Researcher: The target is the bacterial YcgL domain-containing protein AXW15_07315: MKICSVYLSSRKDEMYLYVDKRDKLSKVPEALLEMFGAAKLVMDIPLTAKRKLARVDVDKVVAGLEEKGYYLQMPPPKDDYMLDLHKDRPESGVR

The binder is a nanobody, numbered sequentially along its chain, starting from: QVQLVESGGGMVQPGGSLRLSCAASGFKVEYLTSSWVRRAPGKGPEWVSTIRPLGKTTSYADSVKGRFTISRDNAKNTLYLQMNSLKPEDTALYYCTAGFGGASYGNVEGYAYWGQGTQVTVSS

Modelled complex:
């Protein structure tokens, strides 16, 4: 059973990094870690817990871990949010 | 392991106020995107408000904007919803939710963790 550790970026809100718990951050490229900043451990999740990753495609996480040893989840573009708040409105209001 | 427990619901007259609380355990509430979602009788879930982890950026449904305030106390690991100027249409079961962000704010089915809900009833 694989256990995934999930880290939150200290520099990009809602940016998460998924790794194999055994590896911690050892397989993450240094340039990525520099961009990511200090990693805050959020939780450890068994990869069979698909519902706990409802926002994230579990198959993509598994593939990233198998191929590269990590998976990076990108946040919504900050500039798009600040420039067009209507795209971020939950009611999907057309303006 | 992960738990969200809502409290603070009850019956209140129109124009009244309530403060809902959501106690989190198994994670730091400041590390996830947290939301309040409500389900009125006979209706599907409706997103109410969201607070993001690091920047504390908040968003609100138009129907509650100006009346409701979402907040978070990191030391108590607790999420709040202050509800003022309550109306009968605010009557619903209110859920605390949390997730890993990047979700559409109109797609409440995308959040991973849910509490049991606390009932708010606004009637004379």
């Amino acid at each position: 059973m694989k256990i995934c550790s999930v880290y939150l970026s200290s520099r990009k809100d809602e940016m998460y990094l998924y790794v194999d718990k055994r590896d911690k951050l050892s397989k993450v490229p240094e340039a990525l870690l520099e961009m990511f900043g200090a990693a805050k451990l959020v939780m450890d999740i068994p990869l069979t817990a698909k519902r706990k990753l409802a926002r994230v495609d579990v198959d993509k996480v598994v593939a990233g871990l198998e191929e590269k040893g990590y998976y990076l989840q990108m946040p919504p573009p900050k500039d798009d949010y600040m420039l067009d708040l209507h795209k971020d409105r939950p009611e999907s209001g057309v303006r | 392991q992960v738990q969200l427990v809502e409290s603070g619901g009850g019956m209140v007259q129109p124009g009244g106020s309530l403060r809902l609380s959501c106690a989190a355990s198994g994670f730091k509430v400041e590390y996830l995107t947290s939301s309040w979602v409500r389900r009125a009788p006979g209706k599907g879930p409706e997103w109410v408000s969201t607070i993001r982890p690091l920047g504390k950026t908040t968003s609100y449904a138009d129907s509650v904007k100006g009346r409701f305030t979402i907040s978070r106390d990191n030391a108590k690991n607790t999420l709040y919803l202050q509800m003022n100027s309550l109306k009968p249409e605010d009557t619903a079961l209110y859920y605390c939710t949390a997730g890993f962000g990047g979700a559409s704010y109109g797609n409440v089915e995308g959040y991973a963790y849910w509490g049991q809900g606390t009932q708010v009833t606004v009637s004379s």

Where does it sit?

Modeller: On strands carrying target Val6, Tyr16, Val42 and Met43, and a neighbouring loop with the acidic target Asp13 and Glu14. All structures and outcomes here are computed, and none has been measured.

Researcher: Binder Ala103, in CDR3, has no stable contact. What does p.Ala103Val do?

Modeller: The calculation is essentially indifferent, so the start remains the current lead. The pose shifts and valine reaches target Leu85, apparently too little to matter alone.

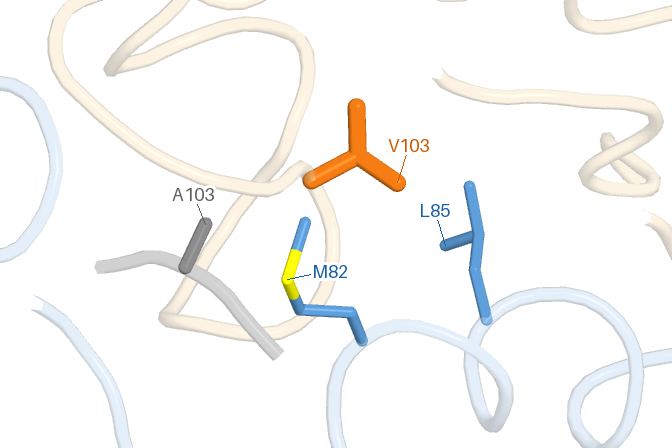
Binder p.Ala103Val near target Met82 and Leu85, with the old side chain gray, the new orange and target residues blue. Each close-up shows one of several predicted models, with close polar atoms joined by dashes; a bond that most other predictions lack is treated as absent in the text.

Researcher: Binder Ser104 grazes target Arg55, and binder Tyr111 grazes target Ala54. What about p.Ser104Asn with p.Tyr111Leu?

Modeller: The pair is neither favored nor disfavored, and is not kept. Asparagine rests against target Asp80, while leucine stays marginal, suggesting peripheral positions.

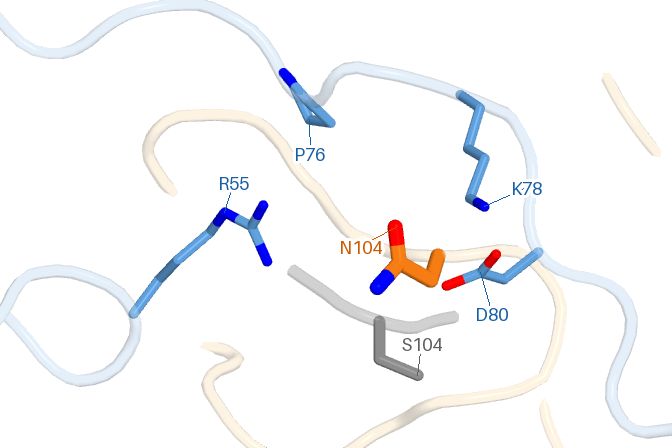
Binder p.Ser104Asn with target Arg55 and Asp80.

Researcher: And p.Leu54His with p.Gly106Leu? The CDR2 leucine lies against target Leu8, Ser10 and Asp13; the CDR3 glycine has no regular partner.

Modeller: The calculation disfavors this variant. No reliable pose emerges, so lost nonpolar packing and lost loop flexibility are only guesses.

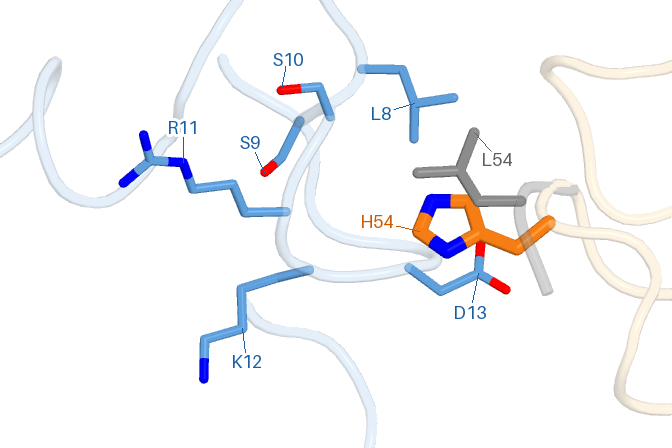
Binder p.Leu54His overlaid on the earlier pose, with target Leu8, Ser10 and Asp13.

Researcher: Binder Pro53 sits against target Leu8, Asp13 and Glu14. How does p.Pro53Leu fare?

Modeller: It is disfavored, with no dependable placement. Proline's compact, rigid ring may shape CDR2 to fit the target loop.

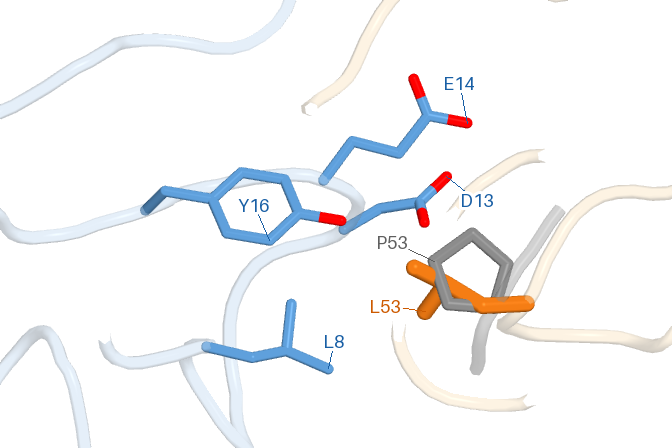
Binder p.Pro53Leu with target Leu8, Asp13 and Glu14.

Researcher: What of p.Leu32Gly with p.Tyr113Phe? The CDR1 leucine contacts target Tyr16 and Val42, the CDR3 tyrosine target Met43 and Lys52.

Modeller: The combination is disfavored and its pose uncertain. Glycine could leave a hydrophobic gap, but tyrosine's lost hydroxyl might also contribute.

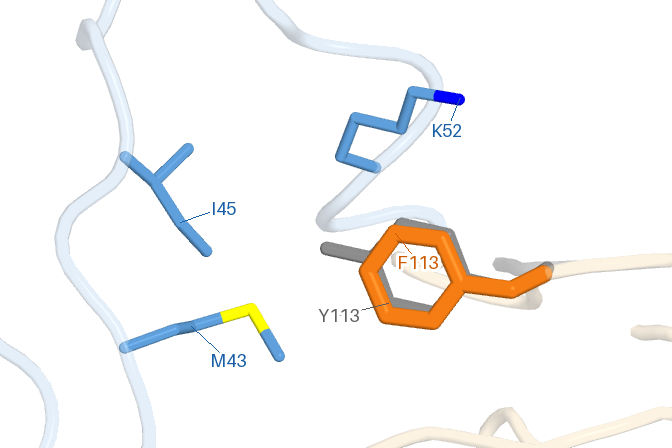
Binder p.Tyr113Phe overlaid on the earlier pose, with target Met43, Ile45 and Lys52.

Researcher: Binder Gly55 hydrogen-bonds to target Asp13 through its backbone. Suppose p.Gly55Ser accompanies p.Ala103Val, at the uninvolved alanine?

Modeller: The calculation favors this, and it becomes the current lead. Serine keeps the backbone bond and adds a side-chain bond to target Asp13; valine meets target Leu85. In the shifted pose, binder Leu54 gains target Arg11 and binder Phe100 loses target Leu53. Since valine alone was neutral, serine probably makes the difference, its hydroxyl suiting a carboxylate.

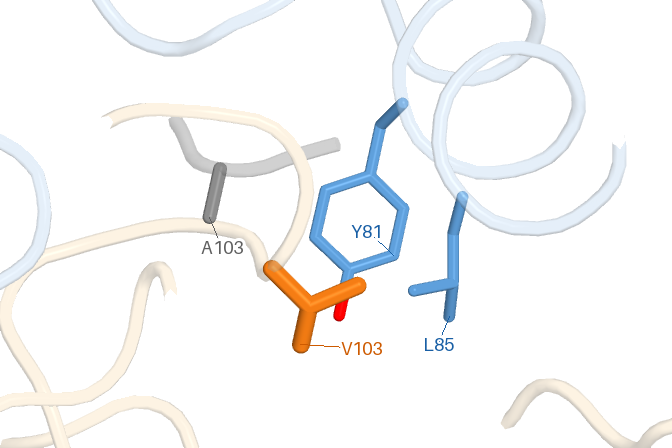
Binder p.Ala103Val in the new pose, with target Tyr81 and Leu85.

Researcher: Binder Phe100, in CDR3, covers target Val6, Tyr16 and Met43, its backbone bonding to target Gln73. Binder Leu32 contacts target Tyr16 and Val42. What about p.Leu32Val with p.Phe100Ile?

Modeller: That is disfavored. The binder moves, leaving valine only brushing leucine's partners and isoleucine skimming target Tyr18 and Gln73. These smaller, branched side chains probably reach the strands poorly, though their effects cannot be separated.

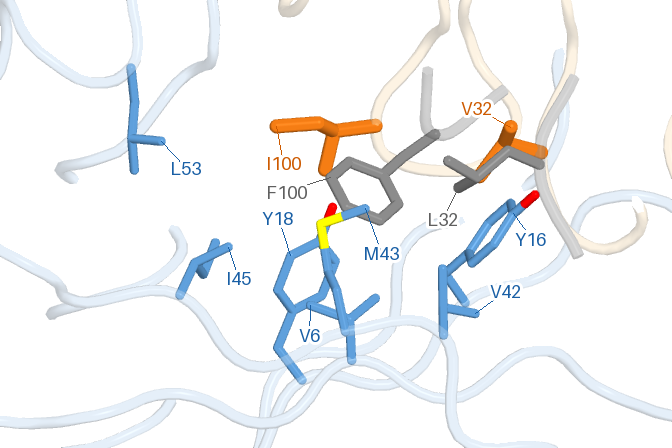
Binder p.Phe100Ile and p.Leu32Val with target Val6, Tyr16, Val42 and Met43.

Researcher: And p.Phe100Gly alone, at the ring over target Val6, Tyr16 and Met43?

Modeller: The calculation strongly disfavors it and finds no trustworthy pose. Removing the ring presumably uncovers that hydrophobic patch and loosens CDR3.

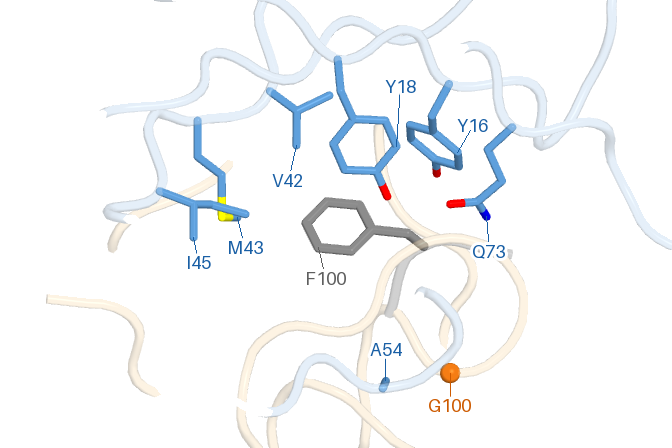
Binder p.Phe100Gly overlaid on the earlier pose, with target Tyr16, Met43 and Gln73.

Researcher: What if p.Phe100Pro replaces that ring, alongside p.Tyr105Arg at a tyrosine grazing target Ala54?

Modeller: This variant is disfavored. In a shifted pose, proline retains target Val6, Tyr16 and Gln73 but loses target Met43, while arginine merely brushes target Met82. Reduced hydrophobic coverage is plausible, but either mutation could be responsible.

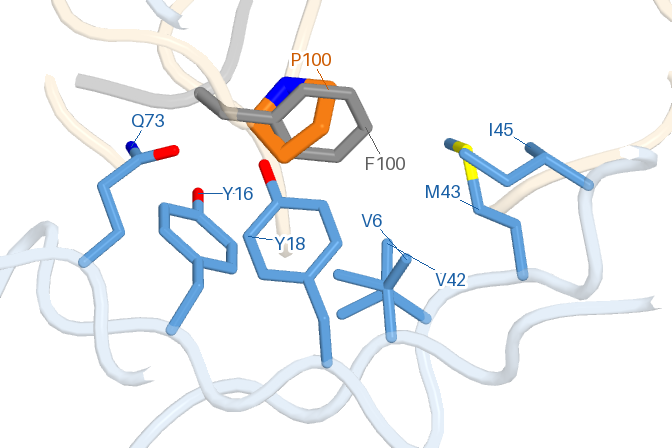
Binder p.Phe100Pro with target Val6, Tyr16, Met43 and Gln73.

Researcher: Binder Pro53 now rests on target Asp13 and Glu14. What does p.Pro53Asp do?

Modeller: It is disfavored. The pose changes, and aspartate hydrogen-bonds to target Tyr16 and the backbone of target Glu14, but sits near the equally negative target Asp13. Repulsion and lost rigidity may outweigh the new bonds.

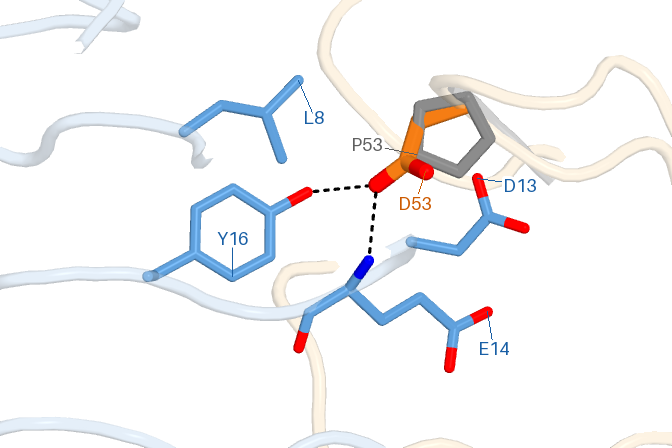
Binder p.Pro53Asp with target Asp13, Glu14 and Tyr16.

Researcher: How about p.Leu54Met with p.Phe100Tyr? The leucine lines target Ser10 through Asp13; the phenylalanine covers target Val6, Tyr16 and Met43.

Modeller: The pair is heavily disfavored, without a credible pose. Although both mutations look conservative, a hydroxyl may be costly to bury, or flexible methionine may fit the loop poorly.

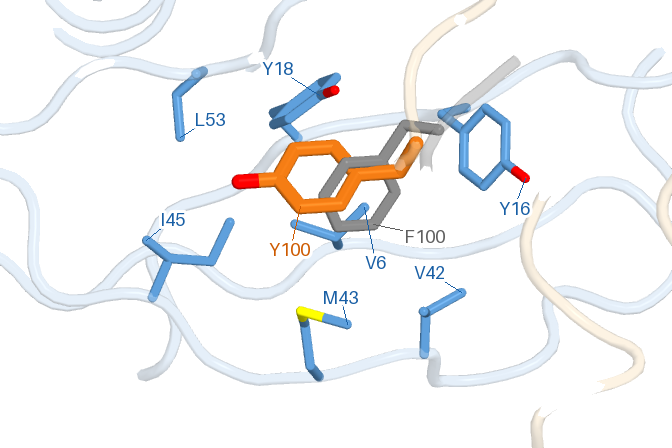
Binder p.Phe100Tyr with target Val6, Tyr16 and Met43.

Researcher: Binder Lys56, in CDR2, hardly reaches target Asp13. What about p.Lys56Gly?

Modeller: It is favored and joins the current lead. Glycine is just as marginal there, but the pose adjusts and binder Phe100 regains target Leu53. The benefit may be indirect, with glycine easing the CDR2 turn.

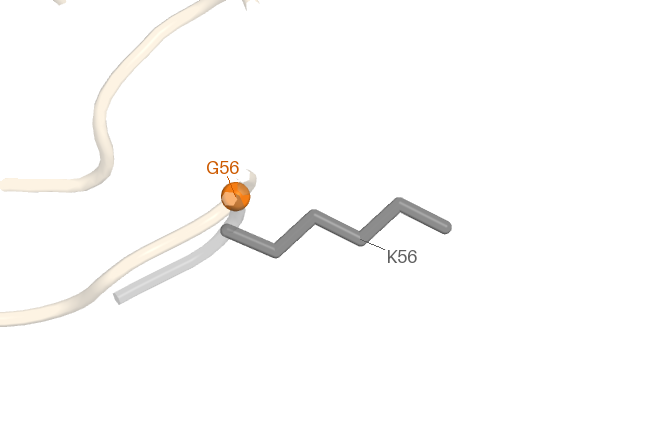
Binder p.Lys56Gly, with no target residue near enough to draw.

Researcher: Binder Arg52 forms a salt bridge with target Glu14. How does p.Arg52Ile compare?

Modeller: The calculation disfavors it. Isoleucine touches target Asp13 and Glu14 but cannot pair with their charges, which probably explains the result. The pose also shifts, taking binder Leu32 off target Tyr16.

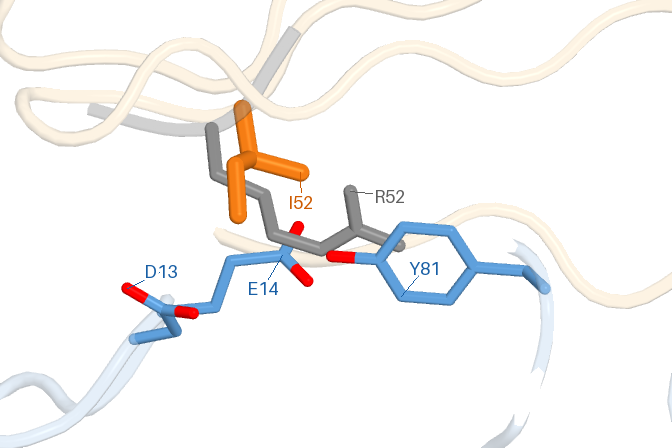
Binder p.Arg52Ile with target Asp13, Glu14 and Tyr81.

Researcher: And p.Gly56Phe with p.Gly106Ile? The first glycine skims target Asp13; the second has no consistent contact.

Modeller: They are strongly disfavored together. Phenylalanine finds no stable partner, isoleucine only grazes target Leu85, and binder Phe100 loses target Ile45 and Leu53 as the pose moves. Bulk at either glycine may distort its loop.

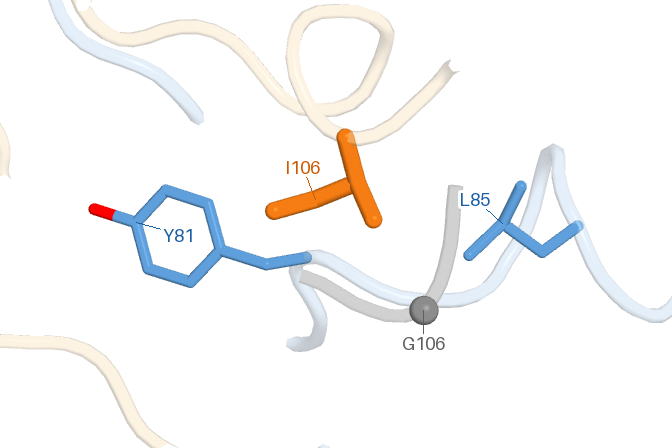
Binder p.Gly106Ile in the new pose, with target Tyr81 and Leu85.

Researcher: Binder Ser59 has no lasting contact, and binder Gly99 lightly touches target Tyr16. What of p.Ser59Met with p.Gly99Thr?

Modeller: The calculation favors the pair, so both enter the current lead. Methionine has no firm partner here, and threonine only brushes target Tyr16 and Ala54, which explains little. The shifted pose may help by giving binder Arg52 a salt bridge to target Asp13.

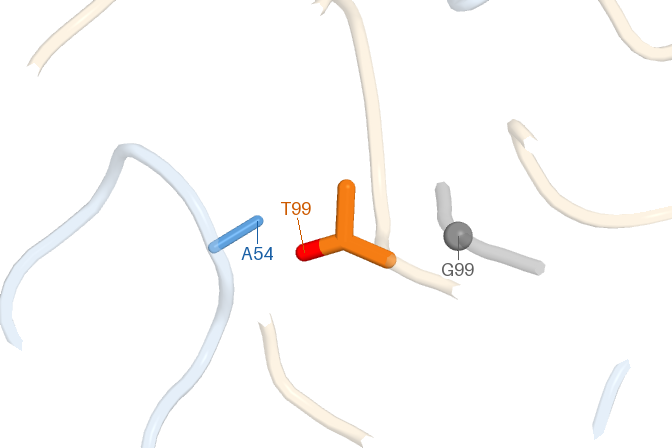
Binder p.Gly99Thr with target Ala54.

Researcher: Binder Tyr105 now lacks a stable partner. What does p.Tyr105Pro do?

Modeller: It is favored and carried forward. Proline settles against target Asp84, and binder Val103 gains target Tyr81. A stiffer CDR3 may present both residues better to that helix.

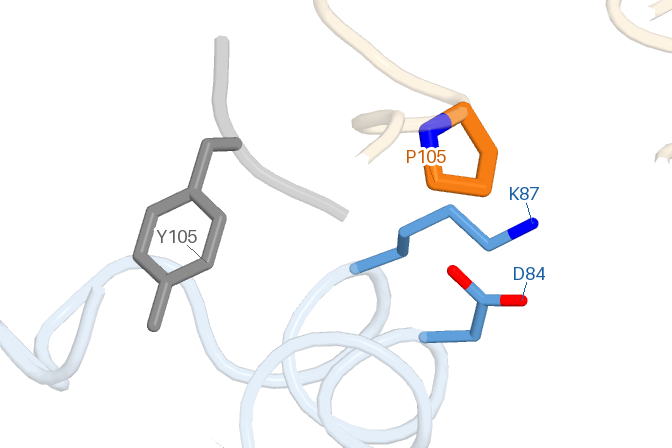
Binder p.Tyr105Pro in the new pose, with target Asp84 and Lys87.

Researcher: Binder Phe100 now spans target Val6, Tyr16, Met43, Ile45 and Leu53. What about p.Phe100Pro alone?

Modeller: It is disfavored by a wide margin. Proline keeps only target Tyr16, and the backbone bond to target Gln73 disappears. Its small ring apparently cannot fill the patch.

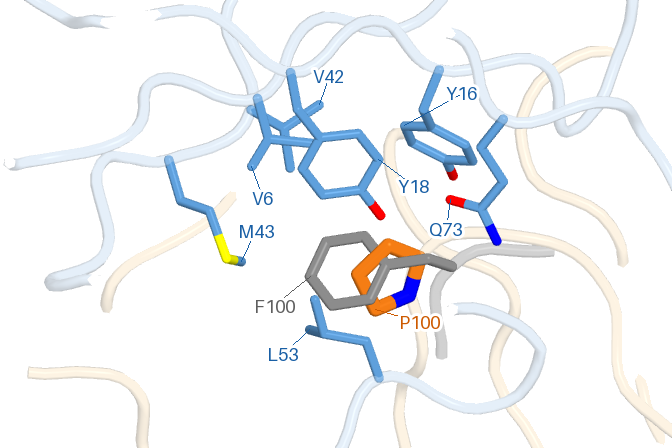
Binder p.Phe100Pro with target Val6, Tyr16, Met43 and Leu53.

Researcher: Which design ranks best overall?

Modeller: The one carrying p.Gly55Ser, p.Lys56Gly, p.Ser59Met, p.Gly99Thr, p.Ala103Val and p.Tyr105Pro. It is strongly favored over the start, with a confidently predicted interface in which binder Met59 also meets target Tyr81.

Its sequence is: QVQLVESGGGMVQPGGSLRLSCAASGFKVEYLTSSWVRRAPGKGPEWVSTIRPLSGTTMYADSVKGRFTISRDNAKNTLYLQMNSLKPEDTALYYCTATFGGVSPGNVEGYAYWGQGTQVTVSS

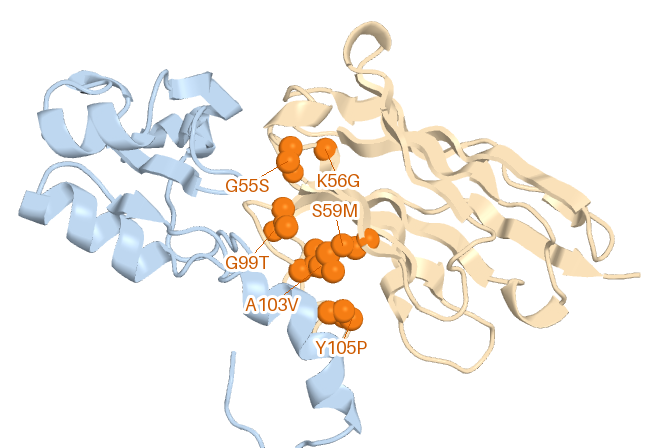
The final complex, with the target pale blue, the binder pale orange and side chains differing from the start as orange spheres.

Researcher: What does this target want from a binder?

Modeller: The predictions favor phenylalanine at binder position 100 on the hydrophobic strands, alongside nonpolar packing from binder Tyr31, Leu32 and Tyr113. Facing target Asp13 and Glu14, they favor a CDR2 with positive charge at 52, proline at 53, leucine at 54, a small hydrogen-bond donor at 55 and glycine at 56. Proline at binder 105 suits the target helix.

They argue against shrinking binder Phe100, removing the charge of binder Arg52, or placing an acid beside target Asp13. Tyrosine at binder 100, smaller residues at 32, replacements at 54 and bulk at 56 or 106 also look unfavorable, though that evidence comes from paired mutations.